# Variants of a minibinder against a Bacillaceae glyoxalase family protein

The target is a glyoxalase family protein from Bacillaceae.

Target sequence: MYKPGFTLWYSVSDLERTLSFYTDQLGFEVDSYDKENGMASVHTNTKDCFIGFSESEQVVPSTAAAVIEVEDIDVAVKELREKGITFNGEVTTIPGYAKLITFKDPDGHNFELSQVLMVS

Starting binder sequence: KTPVHNRLAELGDLVAEAIAKGEFTEAARQRFIGMALEIMGLSPDNPDDAFRAERDVDRLYDVSTR

In silico complex, binder last:
């Protein structure tokens, strides 16, 4: 039925600002960049999973949040803060279950970092 | 650990218990979100705080049911 992979596609107000955020700050690699048509995409750390962008004059932030699991959320947050990412408050630790924090891209699109603590 | 740490551990246990009993209703979910806001000192009138608390509860549900 479905092929493997997933692409999240967002409208953004400034394509170069967005590419800098997702590459220089988040550490993803450019997949494509069509400056003439205002389109771009980045690879994620997962095969066949991408984040793409369309430049637009009117952007409404999505209410969806992509959840990115990390090995060590305190290390990840420290490193990403050093690269200029502003998080929404501090890491929340729910002992025995998870550690969690959210952030936004420059257009207000939401992301969540999660470190699972449960042993299944 | 801090009082916040202990209260968040209690919230986690309450959510897990509600799931096990088939009592994780929308009403219960809203109460857990309110508890998360209070424990973390967040305001329901701040959209970022409200979003954060909702994500915390929903992620807690998700990891507890996997």
């Amino acid at each position: 039925m479905y092929k493997p992979g997933f692409t999240l596609w967002y409208s953004v107000s400034d394509l170069e600002r967005t590419l800098s955020f997702y590459t220089d700050q988040l550490g993803f690699e450019v997949d494509s960049y069509d400056k003439e048509n205002g389109m771009a995409s980045v690879h994620t750390n997962t095969k066949d999973c991408f984040i793409g962008f369309s430049e637009s004059e009117q952007v409404v932030p999505s209410t969806a949040a992509a959840v990115i699991e990390v090995e060590d959320i305190d290390v990840a947050v420290k490193e990403l803060r050093e690269k200029g990412i502003t998080f929404n408050g501090e890491v929340t630790t729910i002992p025995g279950y998870a550690k969690l924090i959210t952030f936004k891209d420059p257009d207000g699109h939401n992301f969540e970092l999660s470190q699972v603590l449960m042993v299944s | 650990k801090t009082p916040v740490h202990n209260r968040l551990a209690e919230l986690g246990d309450l959510v897990a218990e509600a799931i096990a009993k088939g009592e994780f209703t929308e009403a219960a979910r809203q109460r857990f979100i309110g508890m998360a806001l209070e424990i973390m000192g967040l305001s329901p009138d701040n959209p970022d705080d409200a979003f954060r608390a909702e994500r915390d509860v929903d992620r807690l549900y998700d990891v507890s049911t996997r």

Every structure and binding outcome here is a computed prediction, not a measurement.

Variant 1. With the starting binder as the template, is D48P affinity-enhancing, affinity-reducing or affinity-neutral? Result: affinity-reducing, by prediction. D48, in the binder's third helix, forms a salt bridge with target K104 and a backbone hydrogen bond to target N88. Proline has no charge and can distort a helix. Either could explain the loss, but the variant cannot be placed reliably on the target.

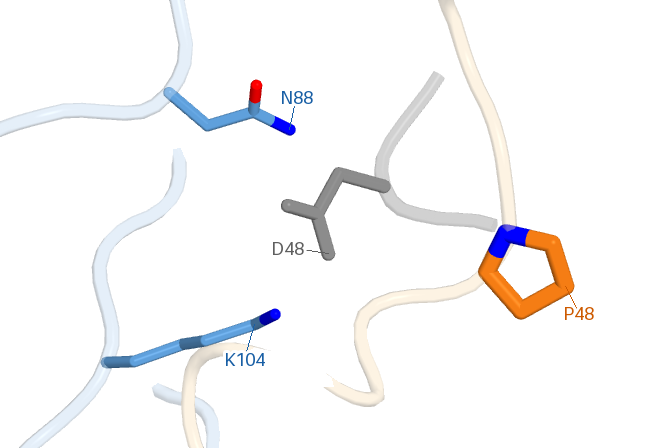
D48P laid onto the template's pose near target N88 and K104, with the old side chain gray, the new one orange and target residues blue. These views use one predicted model apiece and draw its polar contacts as dashes; the text goes by what most predictions agree on, which may be fewer bonds.

Variant 2. Is binding to the target preserved in the L8H variant? Result: no, predicted binding is reduced. L8, in the binder's first helix, rests against target T92. A polar histidine ring may suit this spot less well than leucine, though its position is too uncertain to show new contacts.

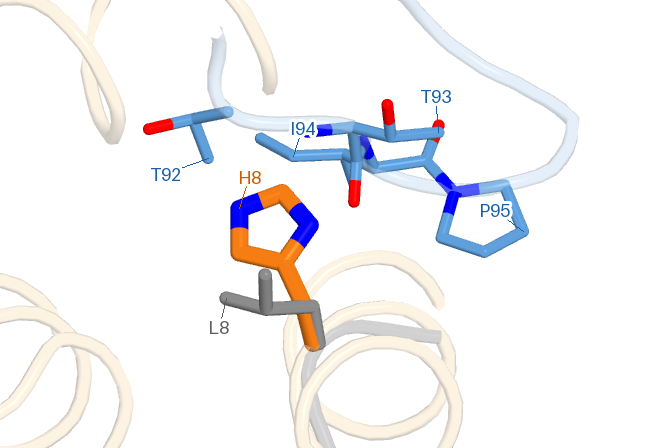
L8H overlaid on the template's pose, with target T92, T93, I94 and P95.

Variant 3. What's the likely effect of D48N? Result: likely a loss in predicted binding. Asparagine keeps roughly the shape of aspartate but lacks the charge that pairs with target K104. No dependable pose emerges, yet a loss from so conservative a change suggests that the salt bridge matters.

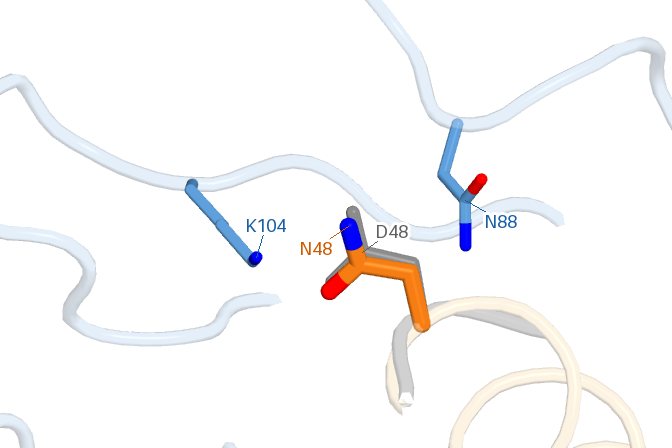
D48N overlaid on the template's pose, with target N88 and K104.

Variant 4. What does A9S do to the binder's affinity for the target? Result: nothing meaningful; predicted affinity holds steady. Alanine and serine both lie against target P95 from the first helix, so there seems to be room for a hydroxyl but no reward for it. The template keeps A9.

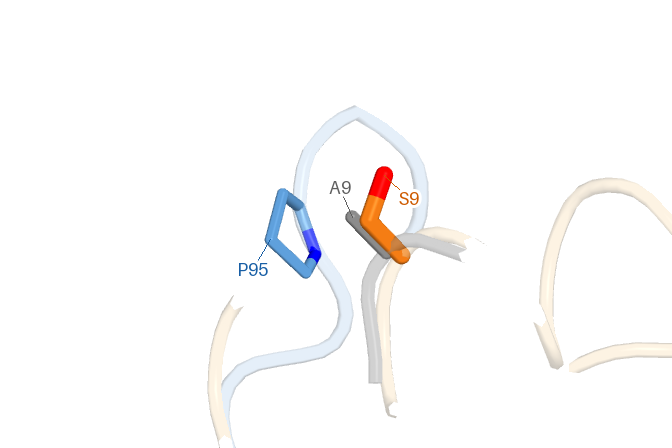
A9S beside target P95.

Variant 5. Does S64I enhance affinity, reduce it or leave it alone? Result: it greatly enhances predicted affinity, and this variant becomes the template. Near the end of the third helix, serine only grazes target Y97 and M118, whereas isoleucine packs against Y97. Covering the aromatic ring with a hydrophobic side chain plausibly drives the gain. Elsewhere, binder D56 gains a hydrogen bond to target T92, binder R59 settles against target E112 and S114, and binder F51 leaves target A65.

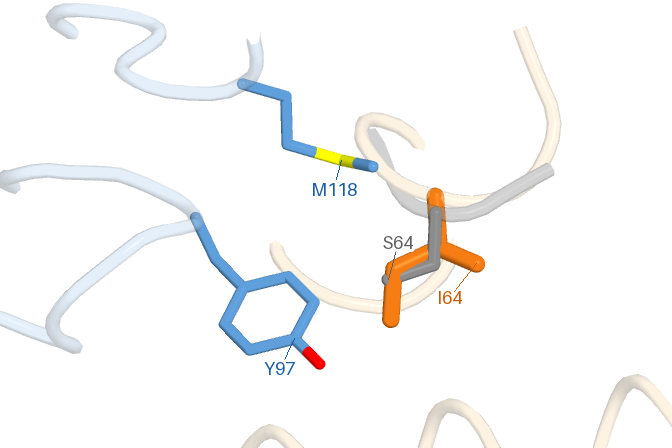
S64I with target Y97 and M118.

Variant 6. Does binding hold up with A9F? Result: no, it is predicted to weaken. Phenylalanine touches target P95 just as alanine does, so the contacts do not explain the drop. Since serine is tolerated, the ring may simply be too bulky for this first-helix position.

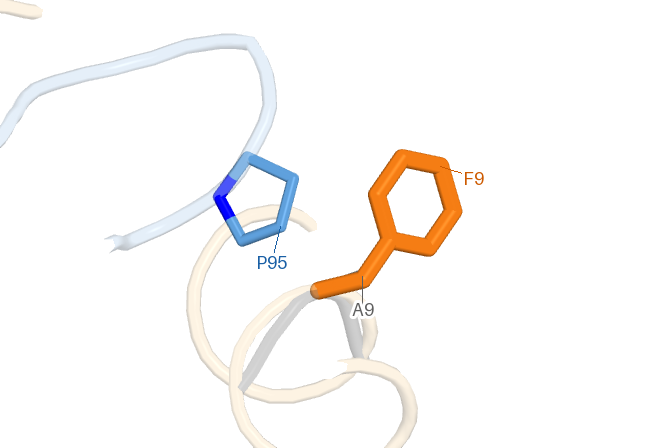
A9F beside target P95.

Variant 7. What should we expect from D48W? Result: a loss in predicted binding. Tryptophan hydrogen-bonds to target N88 and spreads over N88, T102, F103 and K104, but the salt bridge to K104 is gone. Binder R52 and R55 also lose packing against target I101 and E112, respectively, while binder R66 gains a salt bridge with target E69. All three replacements of D48 remove its charge and fare worse, suggesting that extra surface cannot stand in for the ion pair.

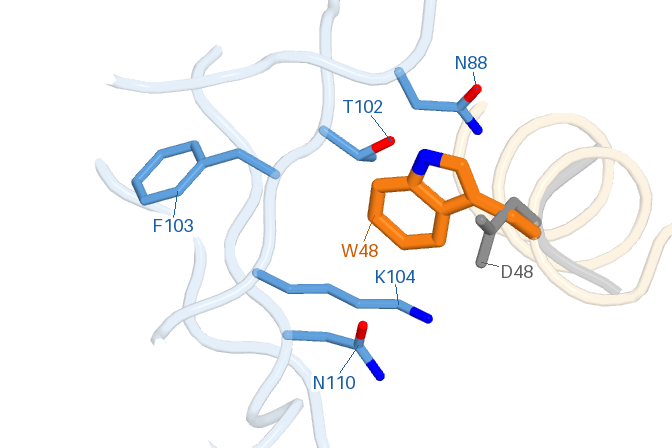
D48W with target N88, T102, F103, K104 and N110.

Variant 8. What does R59T do to affinity? Result: it raises predicted affinity, and the change joins the template. From the third helix, arginine forms a salt bridge with target E69, hydrogen-bonds to target S114 and lies across V67, L100, E112 and S114. Threonine keeps contact with L100 and E112 and hydrogen-bonds to E112, while binder D56 loses its hydrogen bond to target T92. Perhaps a short side chain costs less to hold in place than a long, flexible one, enough to offset the lost salt bridge.

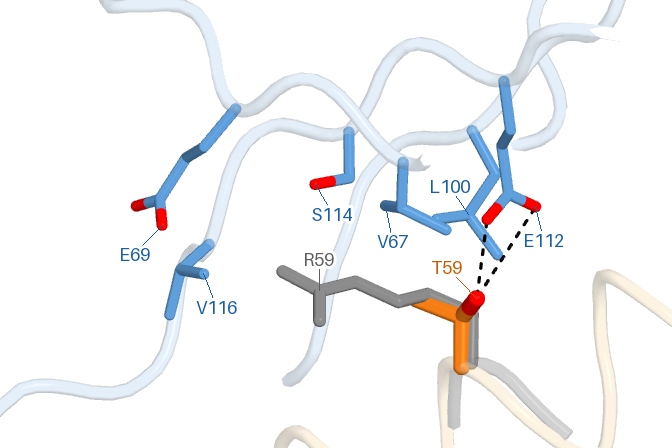
R59T among target V67, E69, L100, E112, S114 and V116.

Variant 9. How would you categorise D13N: enhancing, reducing or neutral? Result: strongly affinity-reducing, in the prediction. D13, in the first helix, hydrogen-bonds to target Y97. A neutral amide may be a poorer partner for the tyrosine than a carboxylate, although no trustworthy pose is available to check this.

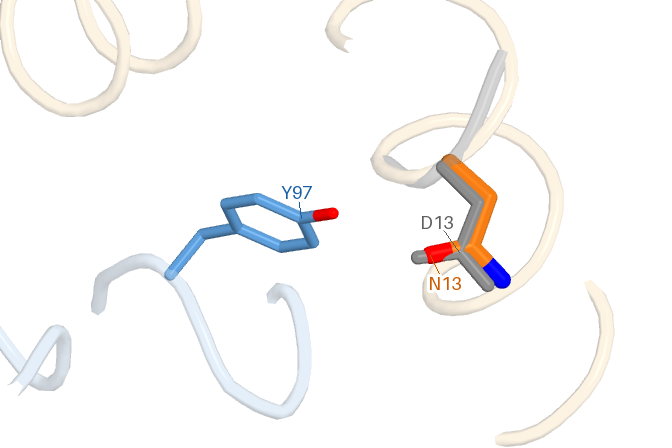
D13N overlaid on the template's pose, with target Y97.

Variant 10. Is binding preserved in the R52K variant? Result: no, computed binding is reduced. From the third helix, arginine hydrogen-bonds to the target backbone at N88, E90 and L100, bonds to T92 and leans on I101 and T102. Lysine retains only the T92 bond. Binder D56 also loses its packing against T92, and new contacts from binder R55 to target V67 and binder R66 to target E69 do not compensate. Charge alone apparently cannot replace arginine's broad, flat end group.

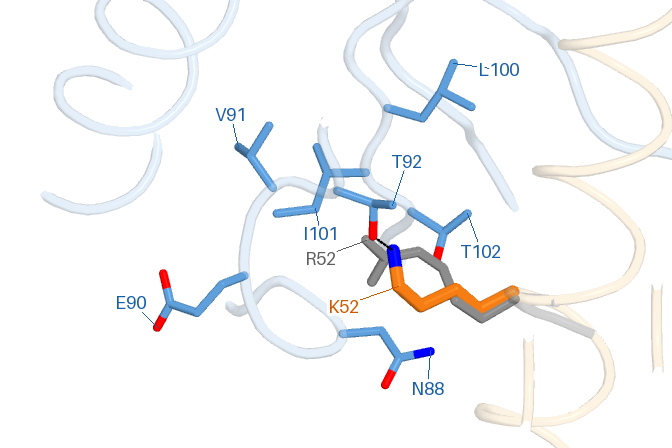
R52K with target N88, E90, V91, T92, L100, I101 and T102.

Variant 11. What's the likely effect of D13P? Result: a large loss in predicted binding. Proline still touches target Y97 but makes no hydrogen bond to it, and it may also strain the first helix. Binder D56 regains its bond to target T92 without rescuing the variant. Together with D13N, this points to the value of a carboxylate facing Y97.

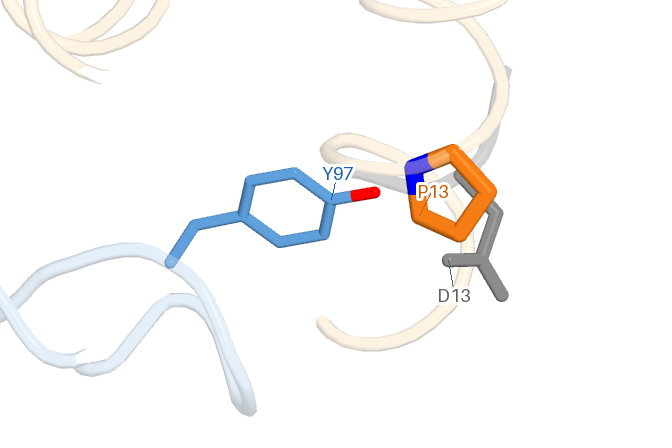
D13P beside target Y97.

Variant 12. What does V63A do to the binder's affinity? Result: it lowers predicted affinity sharply. V63, in the third helix, nestles against target V116 and M118. The variant has no reliable placement, but removing two methyl groups probably leaves this hydrophobic patch underfilled.

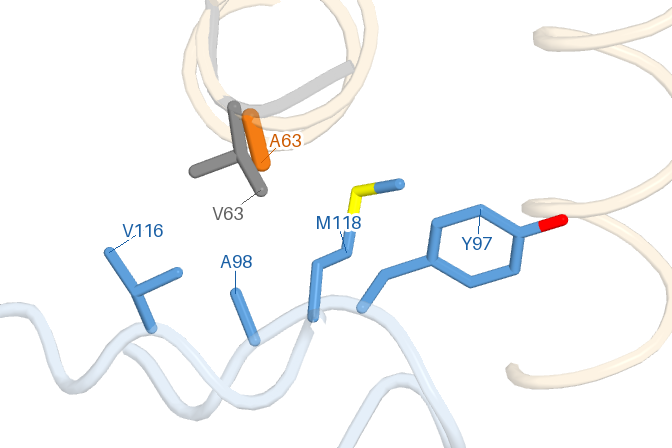
V63A overlaid on the template's pose, with target Y97, A98, V116 and M118.

Variant 13. Is D56I enhancing, reducing or neutral for affinity? Result: enhancing, as modelled, and the change is carried into the template. In the third helix, aspartate sits against target T92 and L100, close to the like charge of target E112. Isoleucine keeps both packing contacts and presumably relieves the repulsion. The first helix also shifts its contacts: binder H5 meets target T93, L8 meets target I94 and G12 makes a backbone hydrogen bond to target Y97, while binder A16 leaves Y97. Binder R52 loses its bonds to target E90 and T92.

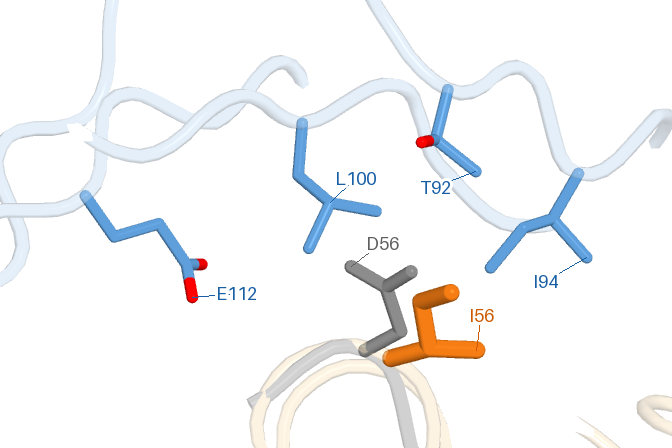
D56I with target T92, I94, L100 and E112.

Variant 14. Is binding maintained with K1S? Result: yes, predicted binding is essentially preserved. The binder's N-terminal lysine touches target P95, whereas serine makes no lasting contact, so that touch seems to contribute little. The template keeps K1.

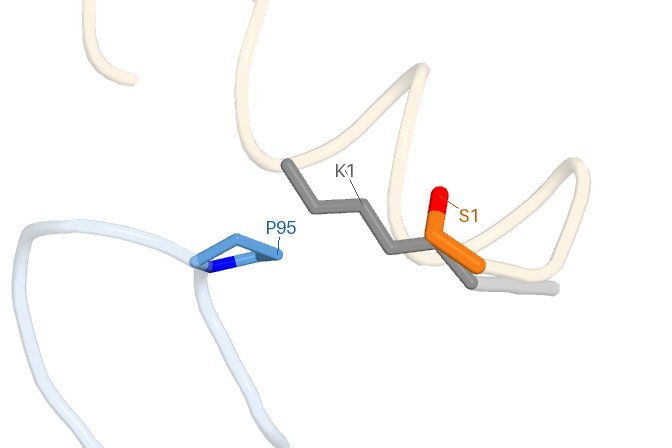
K1S near target P95.

Variant 15. What is I56F likely to do? Result: it lowers predicted binding. Phenylalanine keeps contact with target T92 but trades L100 for I94. The contacts that binder H5, L8 and G12 gain with isoleucine disappear, although binder A16 returns to target Y97 and D48 packs against target K104. Being hydrophobic is apparently not enough here, and the larger ring may push the first helix out of place.

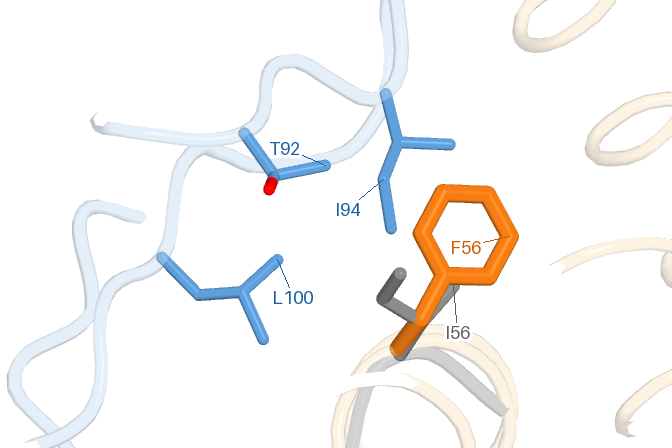
I56F with target T92, I94 and L100.

Variant 16. What does R66M do to affinity? Result: nothing meaningful, by prediction. The binder's last residue exchanges a salt bridge with target E69 for packing against target V116. The two may be worth about the same, or a loose terminus may matter little. R66 stays in the template.

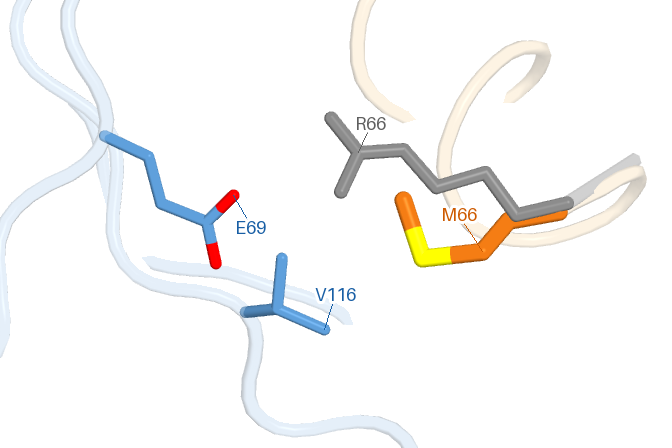
R66M with target E69 and V116.

Variant 17. Where does Q30N belong: enhancing, reducing or neutral? Result: neutral for predicted affinity. Neither amide makes a persistent target contact from this position in the binder's second helix, which fits the lack of effect. The template is unchanged.

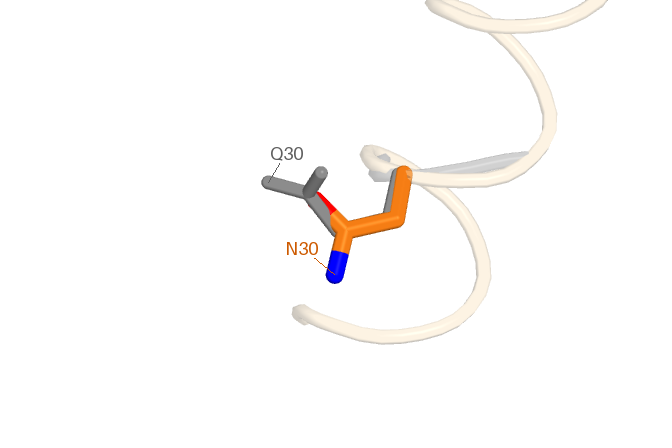
Q30N, with no target residue near enough to be drawn.

Variant 18. Is binding preserved in the I64L variant? Result: yes, modelled binding is about the same. Leucine keeps the contact with target Y97 and adds M118, while binder G12 loses its backbone bond to Y97. Either branched hydrophobic side chain seems to serve, and the template retains I64.

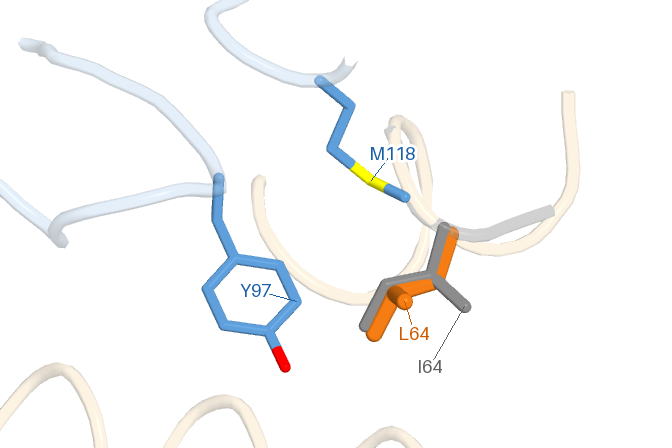
I64L with target Y97 and M118.

Variant 19. What's the likely effect of R52Y? Result: likely no real change in predicted binding, so R52 stays. In this template, arginine touches target N88 and bonds to its backbone. Tyrosine instead bonds to target T92 and the L100 backbone and lies against T92, I101 and T102. Meanwhile, binder F51 and R55 lose contact with T102, and binder I56 with T92. These gains and losses may cancel, with the flat ring supplying packing that lysine lacks.

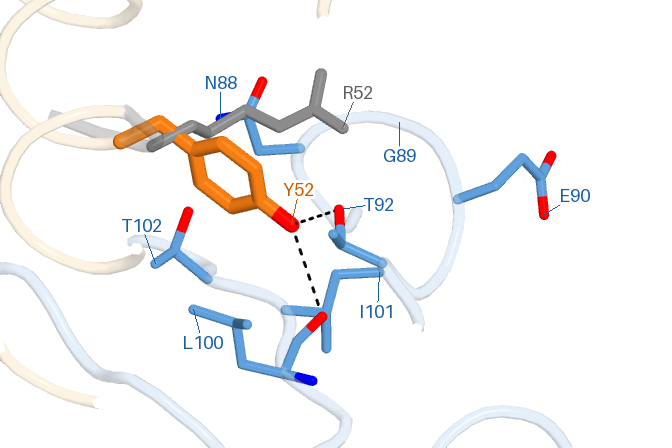
R52Y with target N88, G89, E90, T92, L100, I101 and T102.

The best design overall is D56I+R59T+S64I, which is predicted to bind far better than the starting binder.

Final sequence: KTPVHNRLAELGDLVAEAIAKGEFTEAARQRFIGMALEIMGLSPDNPDDAFRAERIVDTLYDVITR

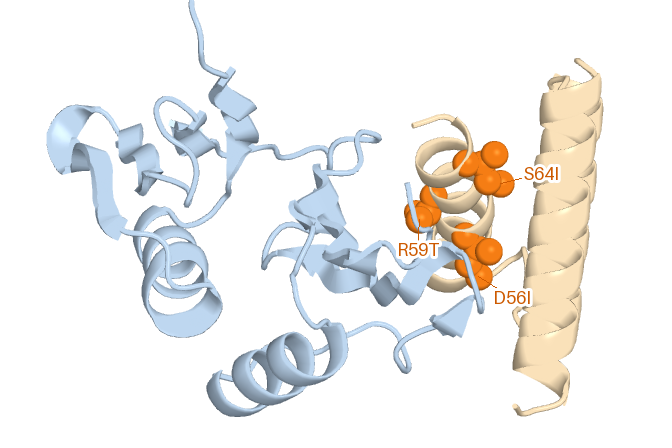
The final complex, with the target pale blue, the binder pale orange and the side chains changed by D56I+R59T+S64I as orange spheres.

What, then, does this target want from a binder? The predictions favor a third helix that lays branched hydrophobic side chains on the target's strands: isoleucine at 56 against target T92 and L100, valine at 63 against target Y97, V116 and M118, and isoleucine or leucine at 64 against Y97. From the first helix, they favor leucine at 8 and a small residue at 9, facing target P95.

Around that packing, they favor specific polar partners: aspartate at binder position 13 for target Y97, aspartate at 48 for target K104, and threonine over arginine at 59 for target E112. Binder position 52 does best with a large, flat group that can both pack and hydrogen-bond, as in arginine or tyrosine. Positions 1, 30 and 66 each tolerate the one change tried.

The predictions argue against removing the binder's charge at 13 or 48, shrinking 63, and using histidine at 8, lysine at 52 or serine at 64. They also disfavor phenylalanine at 9 or 56, and a negative charge at 56 beside target E112.